# Editing a minibinder against a Campylobacterota plasmid stabilization protein

Target sequence: MKIIESKQFKDELRVIAFYIKKDKLSASLSFVTLLKKKIRDLKDFPYQYKKSIYFDNEEIRDMVYTGYTIVYEVNQEQNTLELLSIFNQNLPDL

Starting binder, 68 residues: RERLLREFLRAPNIQVARVLFERAVRRRVRRRGSAPSEEEMRALRSSFREAFASRSEEGWRRLLAMLA

Structure prediction before any mutation:
């Protein structure tokens, strides 16, 4: 199964990583590293997280990690998992 | 159509609304066999920003009409 990072996801993650880095660089690096590991683990169990509450689509799932929501879509026909968005609902717009 | 409108109205933030918008544009491309022109894309993005800023059903319906 291939992991695809959308442009939107990449841009949003960059902003979040920069936001954390302003407080502490090592926290930002740890966040990205651990997040990427959690994302790699999705390949083994792509439906382990619930259907997204934001989309009327069974293939779009919401992973929650340290207060962030990662929205992703499983495409079984193409054997891909696409990362659509990452955000924290409780933070100001980033 | 009413399903997509409901999804836009329930979007908690611009990130989710943007995912919905980009997916709707891709569906339009599949239906029509061509991408919007640069001018059309600017109009679509402007309508999207206005609809999100207002958070109104009327705003989202205007966007959806353009995407039809």
């Amino acid at each position: 199964m291939k992991i695809i990072e959308s442009k939107q996801f990449k841009d949003e993650l960059r902003v979040i990583a920069f936001y954390i880095k302003k407080d502490k660089l090592s926290a930002s690096l740890s966040f990205v590293t651990l997040l990427k590991k959690k994302i790699r683990d999705l390949k083994d169990f792509p439906y382990q997280y619930k259907k997204s509450i934001y989309f009327d689509n069974e293939e779009i799932r919401d992973m929650v990690y340290t207060g962030y929501t990662i929205v992703y879509e499983v495409n079984q026909e193409q054997n891909t998992l696409e990362l659509l968005s990452i955000f924290n609902q409780n933070l100001p717009d980033l | 159509r009413e399903r997509l409108l409901r999804e836009f109205l329930r979007a908690p933030n611009i990130q989710v609304a943007r995912v919905l918008f980009e997916r709707a544009v891709r569906r339009r491309v599949r239906r029509r066999g061509s991408a919007p022109s640069e001018e059309e894309m600017r109009a679509l993005r402007s309508s999207f920003r206005e609809a999100f800023a207002s958070r109104s059903e009327e705003g989202w319906r205007r966007l959806l009409a353009m995407l039809a």

The site on the target combines helix residues Gln8 and Glu12, strand residues including Glu73, Leu84 and Phe87, and a loop from Ile53 to Asn57. The binder's second helix supplies most of the starting contacts: Val16, Val19 and Leu20 rest against target Phe55, while Arg18 and Arg23 form salt bridges with target Glu12 and Glu73, respectively.

All structures and binding outcomes here are computed, not measured. Each round edits the incumbent, the best design so far, and is judged against it. Residues belong to the binder unless marked as the target's.

## Round 1: p.Glu22Asn and p.Arg45Glu

Neither Glu22 in helix 2 nor Arg45 in helix 3 has a steady target contact. The variant's predicted grip on the target tightens, and it becomes the incumbent.

Asn22 hydrogen-bonds to target Gln8, as does the Val19 backbone, while Arg18 loses its salt bridge. Glu45 stays out of contact. A short, neutral amide plausibly suits the target glutamine, though the edits are not tested separately.

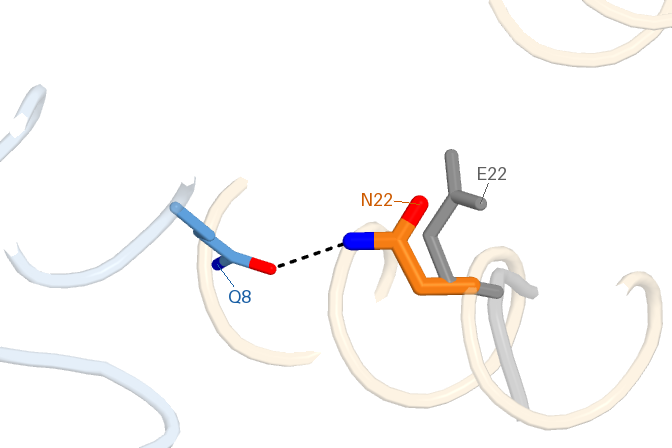
The p.Glu22Asn edit beside target Gln8, with the old side chain gray, the new one orange and target residues blue. Here and below, any dashes link polar atoms that lie close in one sampled model; the text counts only contacts that most of the models share.

## Round 2: p.Arg18Glu and p.Val19Phe

Arg18 lies against target Gln8, and Val19 against target Phe55 and Leu84. For this variant, predicted affinity falls sharply.

No reliable pose emerges. Phenylalanine may be too bulky for the valine's space, and Glu18 may be repelled by target Glu12.

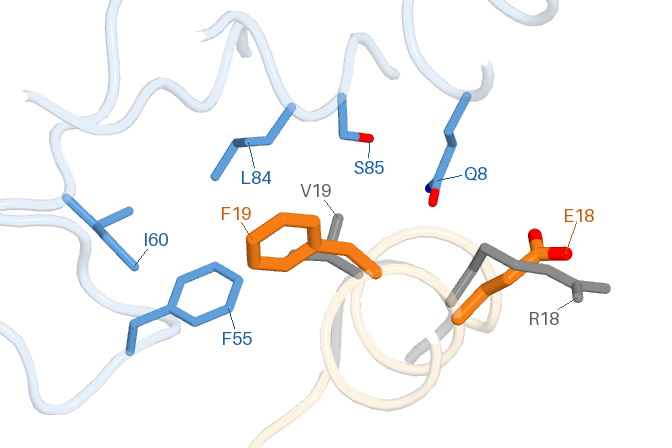
The p.Val19Phe and p.Arg18Glu edits with target Gln8, Phe55 and Leu84.

## Round 3: p.Arg10Phe and p.Arg18Val

Arg10 in helix 1 grazes target Ile53, Tyr54 and Phe55, while Arg18 rests on target Gln8. With these edits introduced, modelled affinity drops.

Phe10 finds no lasting contact, Val18 still meets target Gln8, and Arg3 gains a salt bridge to target Asp56. The contacts explain little, but removing two positive charges near acidic target residues may hurt.

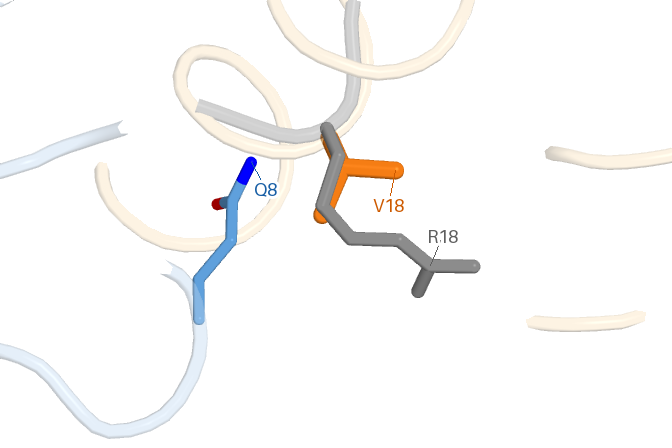
The p.Arg18Val edit beside target Gln8.

## Round 4: p.Gln15Leu, p.Val19Ala and p.Asn22Tyr

All three original residues hydrogen-bond to target Gln8, Gln15 and Val19 through backbone bonds. Gln15 also touches target Glu12 and Phe87, and Val19 target Phe55 and Leu84. The edits yield a binder predicted to grip far less firmly.

Its placement is uncertain. Shrinking a hydrophobic contact while replacing two amides probably disrupts the center of the interface.

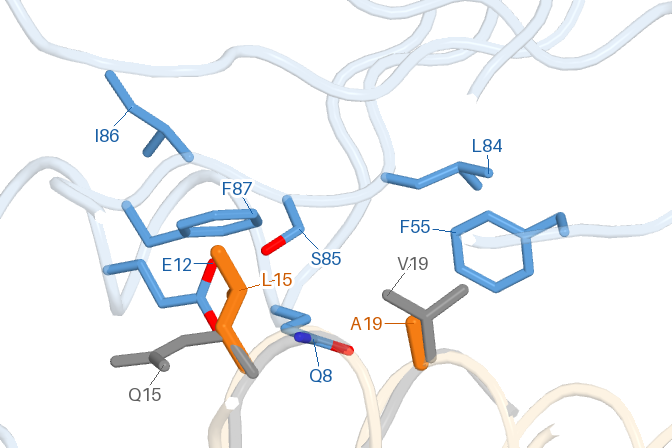
The p.Gln15Leu and p.Val19Ala edits laid onto the earlier pose, with target Gln8, Glu12, Phe55, Leu84 and Phe87.

## Round 5: p.Glu7Ala, p.Arg10Tyr and p.Leu20Phe

Glu7 hydrogen-bonds to the backbone of target Asp56, Arg10 brushes the same loop, and Leu20 sits on target Phe55. These edits compromise predicted affinity.

Phe20 keeps its contact, but neither Ala7 nor Tyr10 engages steadily. Helix 1 may lose its hold on the loop.

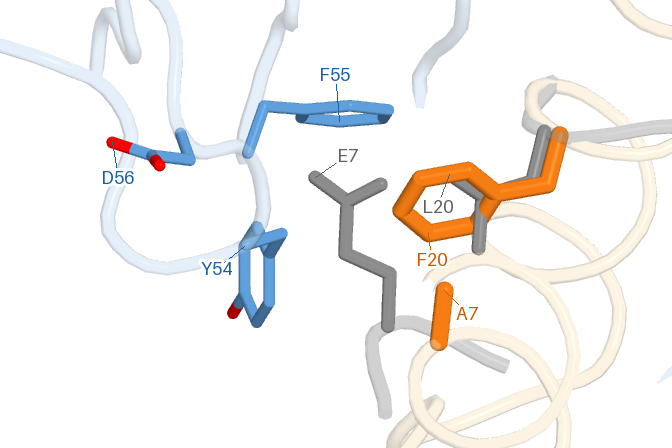
The p.Leu20Phe and p.Glu7Ala edits with target Tyr54, Phe55 and Asp56.

## Round 6: p.Gln15Glu and p.Arg23Phe

Gln15 contacts target Gln8, Glu12 and Phe87, and Arg23 pairs with target Glu73. The variant's modelled grip loosens greatly.

No dependable pose is found. Glu15 would put a negative charge beside target Glu12, and Phe23 cannot form a salt bridge, so either could be responsible.

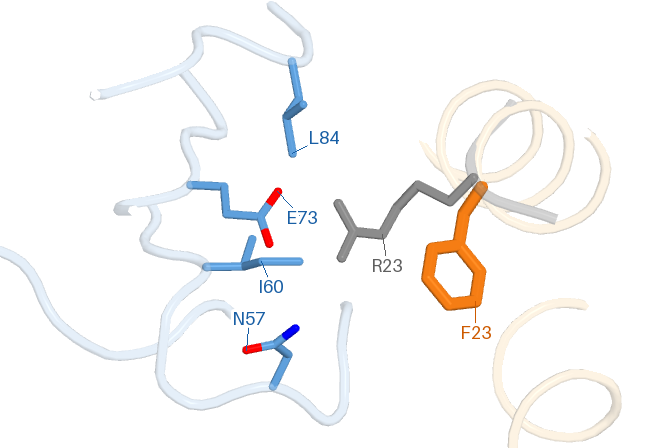
The p.Arg23Phe edit laid onto the earlier pose, with target Ile60, Glu73 and Leu84.

## Round 7: p.Arg3Thr, p.Glu7Gln and p.Ser47Ala

Arg3, in the N-terminal loop, leans on target Asp56, whose backbone bonds to Glu7. Ser47 in helix 3 has no steady contact. For this variant, predicted affinity rises, making it the new incumbent.

Thr3 and Ala47 have no stable contacts, and Gln7 only skims target Phe55 and Asp56. Elsewhere, Glu2 gains a backbone hydrogen bond with target Asp56, Arg10 now bonds to the target backbone at Tyr54 as well as Ile53, and Ile14 meets target Asp93. Removing a negative charge near the target's acidic loop may help the binder settle, but no edit is isolated.

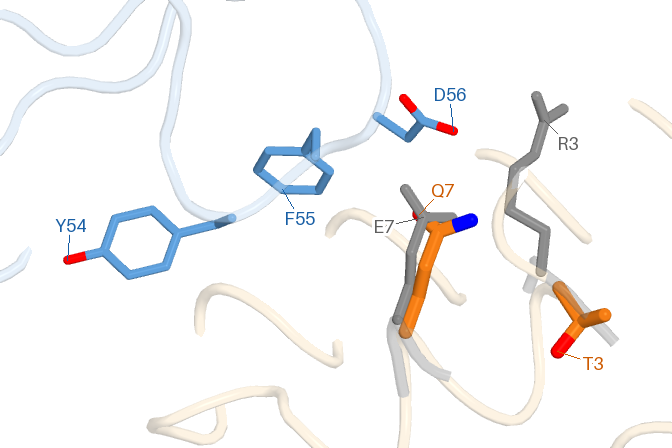
The p.Glu7Gln and p.Arg3Thr edits with target Tyr54, Phe55 and Asp56.

## Round 8: p.Arg1Lys and p.Leu20Lys

Arg1 lightly touches target Asp56, and Leu20 rests on target Phe55. With both lysines introduced, predicted affinity holds about steady, and the incumbent stays.

Lys1 makes no lasting contact. Lys20 keeps the packing and hydrogen-bonds to the backbone of target Tyr54, perhaps offsetting the loss of the Glu2 and Arg10 bonds.

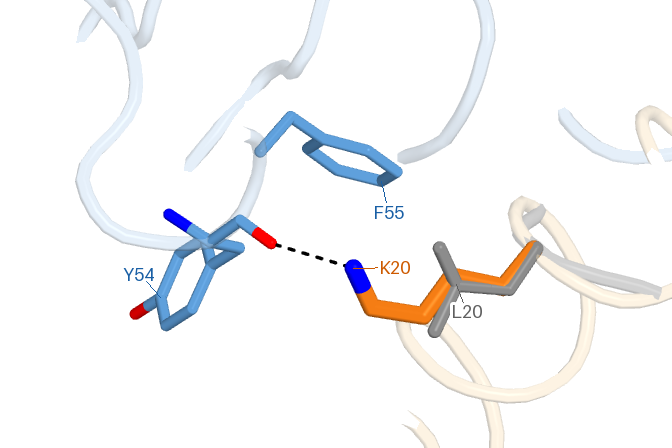
The p.Leu20Lys edit with target Tyr54 and Phe55.

## Round 9: p.Asn22Phe and p.Phe52His

Asn22 bonds to target Gln8, while Phe52 in helix 3 grazes target Asp93. The edits yield a binder expected to grip much less firmly.

Phe22 only brushes target Gln8, and His52 loses contact. Arg10 gains a salt bridge to target Asp56 but loses its bond to target Tyr54, and Glu2's bond goes too. Losing the amide is a likely cause, although His52 could also disturb the binder's fold.

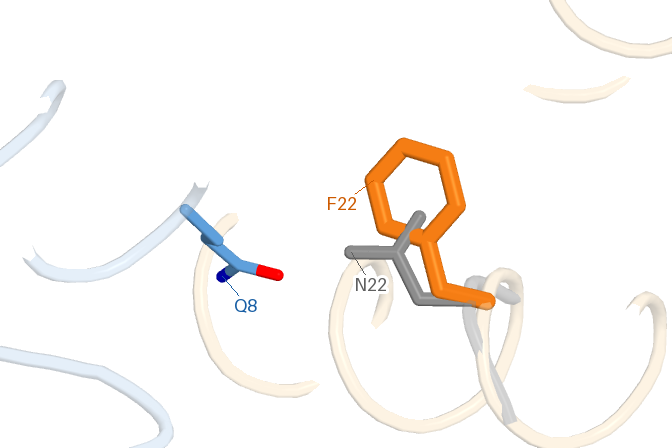
The p.Asn22Phe edit beside target Gln8.

## Round 10: p.Asn13Ile and p.Arg23Lys

Asn13, in the loop before helix 2, lies on target Phe87, and Arg23 pairs with target Glu73. These edits largely spare predicted affinity, and the incumbent remains.

Both contacts survive, suggesting that lysine supplies the charge needed at position 23. Arg26 gains a salt bridge to target Glu82, while Glu2 and Arg10 lose their hydrogen bonds and Glu2 sits near the like-charged target Asp56.

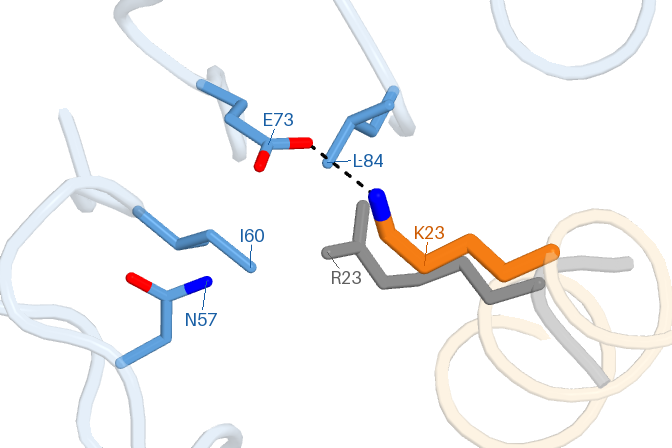
The p.Arg23Lys edit with target Ile60, Glu73 and Leu84.

## Round 11: p.Arg18Lys, p.Leu20Met and p.Asn22Ala

Arg18 and Asn22 both engage target Gln8, and Leu20 touches target Phe55. The variant's predicted grip loosens markedly.

Met20 packs against target Tyr54 and Phe55, but Arg10's bond to target Tyr54 disappears. At target Gln8, Lys18 makes only a glancing contact, Ala22 none, and Val19 loses its backbone bond. This thinning around the glutamine probably accounts for much of the decline.

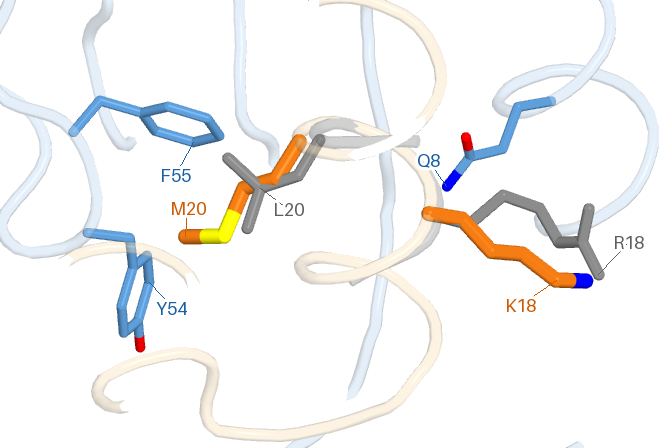
The p.Leu20Met and p.Arg18Lys edits with target Gln8, Tyr54 and Phe55.

## Round 12: p.Glu2Lys and p.Phe52Leu

Glu2 packs against target Asp56 and shares a backbone hydrogen bond with it, while Phe52 skims target Asp93. For this variant, computed affinity falls.

Lys2 disengages despite its complementary charge, and Leu52 grazes target Leu94. Arg10 loses its backbone bonds. New contacts from Thr3 and Gln7 to target Asp56, and from Arg26 to target Glu82, apparently do not compensate.

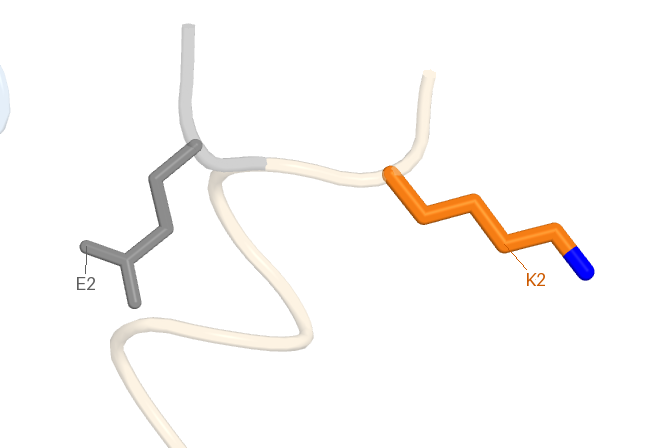
The p.Glu2Lys edit with the old binder laid onto the new pose and no target residue near enough to draw.

## Round 13: p.Glu2Tyr and p.Arg18Lys

Glu2 contacts target Asp56, and Arg18 target Gln8. With these edits introduced, predicted affinity declines.

Lys18 keeps its contact, but Tyr2 has none. Gln7 bonds to target Asp56, and Arg10 trades its backbone bonds for a salt bridge there. This rearrangement may be costly, though rounds 8 and 10 lose the same bonds without a clear penalty.

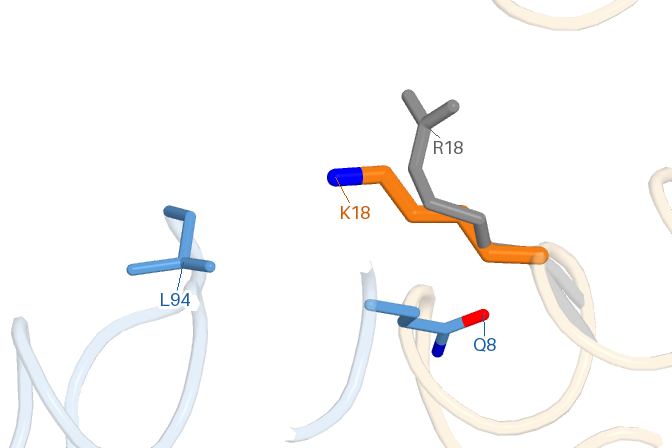
The p.Arg18Lys edit with target Gln8 and Leu94.

## Round 14: p.Gln15Arg, p.Val16Gln and p.Arg18Asn

Gln15 and Arg18 meet target Gln8, while Val16 nestles among target Tyr54, Phe55 and Phe87. The edits yield a binder predicted to grip far more weakly.

It has no trustworthy pose. A polar amide probably fits poorly among three aromatic rings, and Arg15 may crowd the interface.

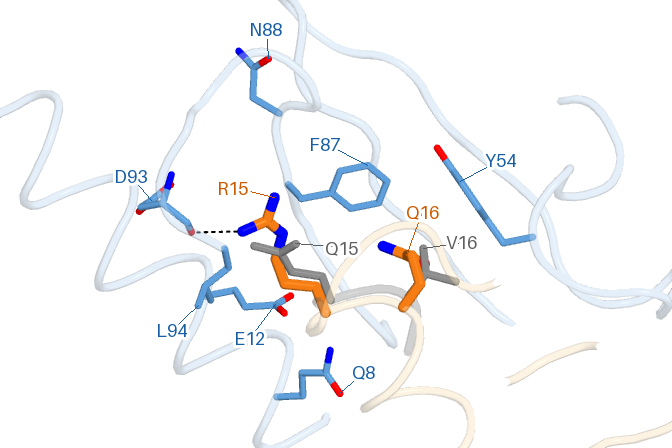
The p.Gln15Arg and p.Val16Gln edits with target Gln8, Glu12, Tyr54 and Phe87.

## Round 15: p.Arg1His and p.Arg23Tyr

Arg1 brushes target Asp56, and Arg23 forms the salt bridge to target Glu73. These edits severely compromise predicted affinity.

Neither new residue holds a contact. Thr3 and Gln7 engage the target loop as the Glu2 and Arg10 bonds vanish. The missing salt bridge is the likeliest cause, consistent with the results for Phe23 and Lys23.

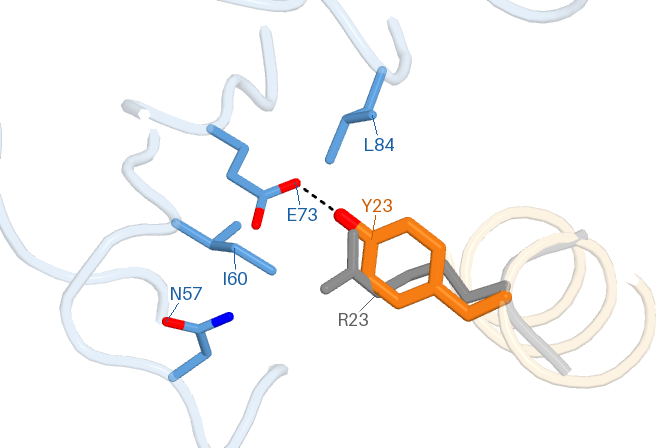
The p.Arg23Tyr edit with target Ile60, Glu73 and Leu84.

## Round 16: p.Arg10Lys and p.Asn13Asp

Arg10 bonds to the backbone of target Ile53 and Tyr54, and Asn13 rests on target Phe87. The variant's modelled grip loosens sharply.

Lys10 loses steady contact, and Asp13 scarcely reaches the ring. Glu2 loses its bond, while Arg26 pairs with target Glu82. Lysine has fewer hydrogen-bond donors than arginine, and a carboxylate probably suits an aromatic surface poorly.

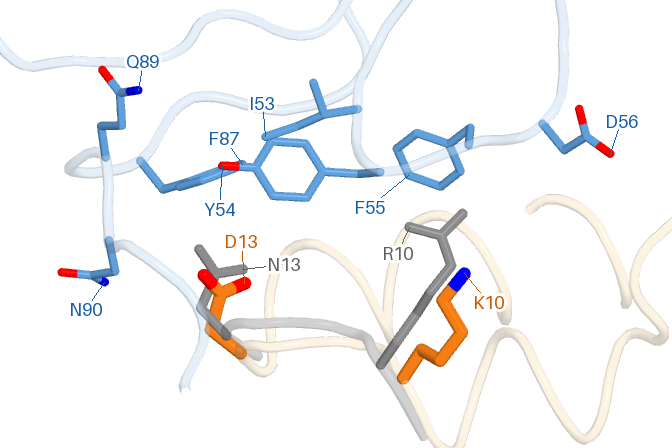
The p.Arg10Lys and p.Asn13Asp edits with target Ile53, Tyr54 and Phe87.

## Round 17: p.Arg10Lys and p.Asn13Ala

Again, the edits replace Arg10 on the target loop and Asn13 on target Phe87. For this variant, predicted affinity falls, though less steeply than in round 16.

Neither new residue engages steadily, and Arg26 again pairs with target Glu82. The two variants differ only at position 13, so aspartate is less favorable there than alanine, plausibly because of its charge.

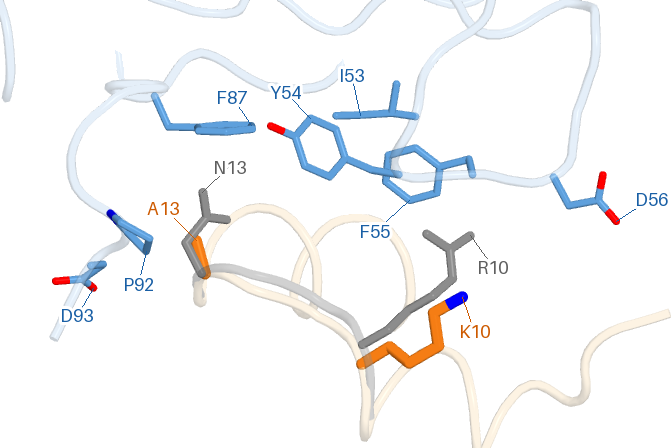
The p.Arg10Lys and p.Asn13Ala edits with target Ile53, Tyr54 and Phe87.

## Round 18: p.Leu20Tyr and p.Arg26Met

Leu20 lies on target Phe55, and Arg26 in helix 2 grazes target Glu82. With these edits introduced, expected affinity drops.

Tyr20 keeps the packing and bonds to the backbone of target Tyr54, while Met26 has no contact and the Glu2 and Arg10 bonds are lost. Lys20 shows the same pattern without a decline, so the ring's bulk or the missing charge at position 26 may matter.

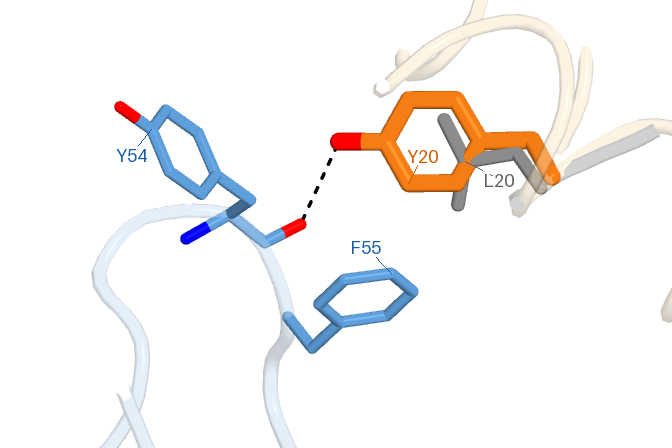
The p.Leu20Tyr edit with target Tyr54 and Phe55.

## The best design

The round 7 design is the overall best, carrying p.Arg3Thr, p.Glu7Gln, p.Glu22Asn, p.Arg45Glu and p.Ser47Ala. Its interface is confidently modelled, and it is predicted to bind far better than the start.

Final sequence: RETLLRQFLRAPNIQVARVLFNRAVRRRVRRRGSAPSEEEMRALESAFREAFASRSEEGWRRLLAMLA

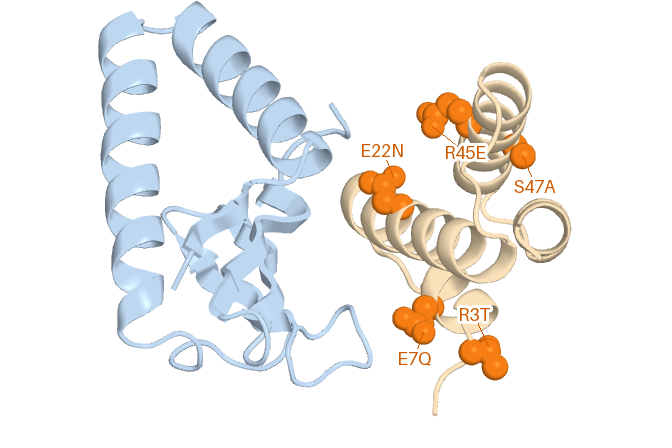
The final complex, target pale blue and binder pale orange, with side chains that differ from the start as orange spheres.

## What the target wants

The predictions favor an interface carried by helix 2, with compact hydrophobic residues, Val16 and Val19, against the patch formed by target Tyr54, Phe55, Leu84 and Phe87. Gln15, Arg18 and the hydrogen-bonding amide of Asn22 surround target Gln8. Position 23 favors a positive charge, arginine or lysine, opposite target Glu73.

At the edges, the predictions favor keeping Glu2 and Arg10 against the target loop, leucine or lysine at position 20, and a neutral residue such as asparagine or isoleucine at 13.

They disfavor aspartate at 13, acids at 15 or 18, aromatic rings at 10, 19, 20, 22 or 23, alanine at 19 or 22, and a polar residue at 16. Because every round combines edits, most of these preferences remain inferences.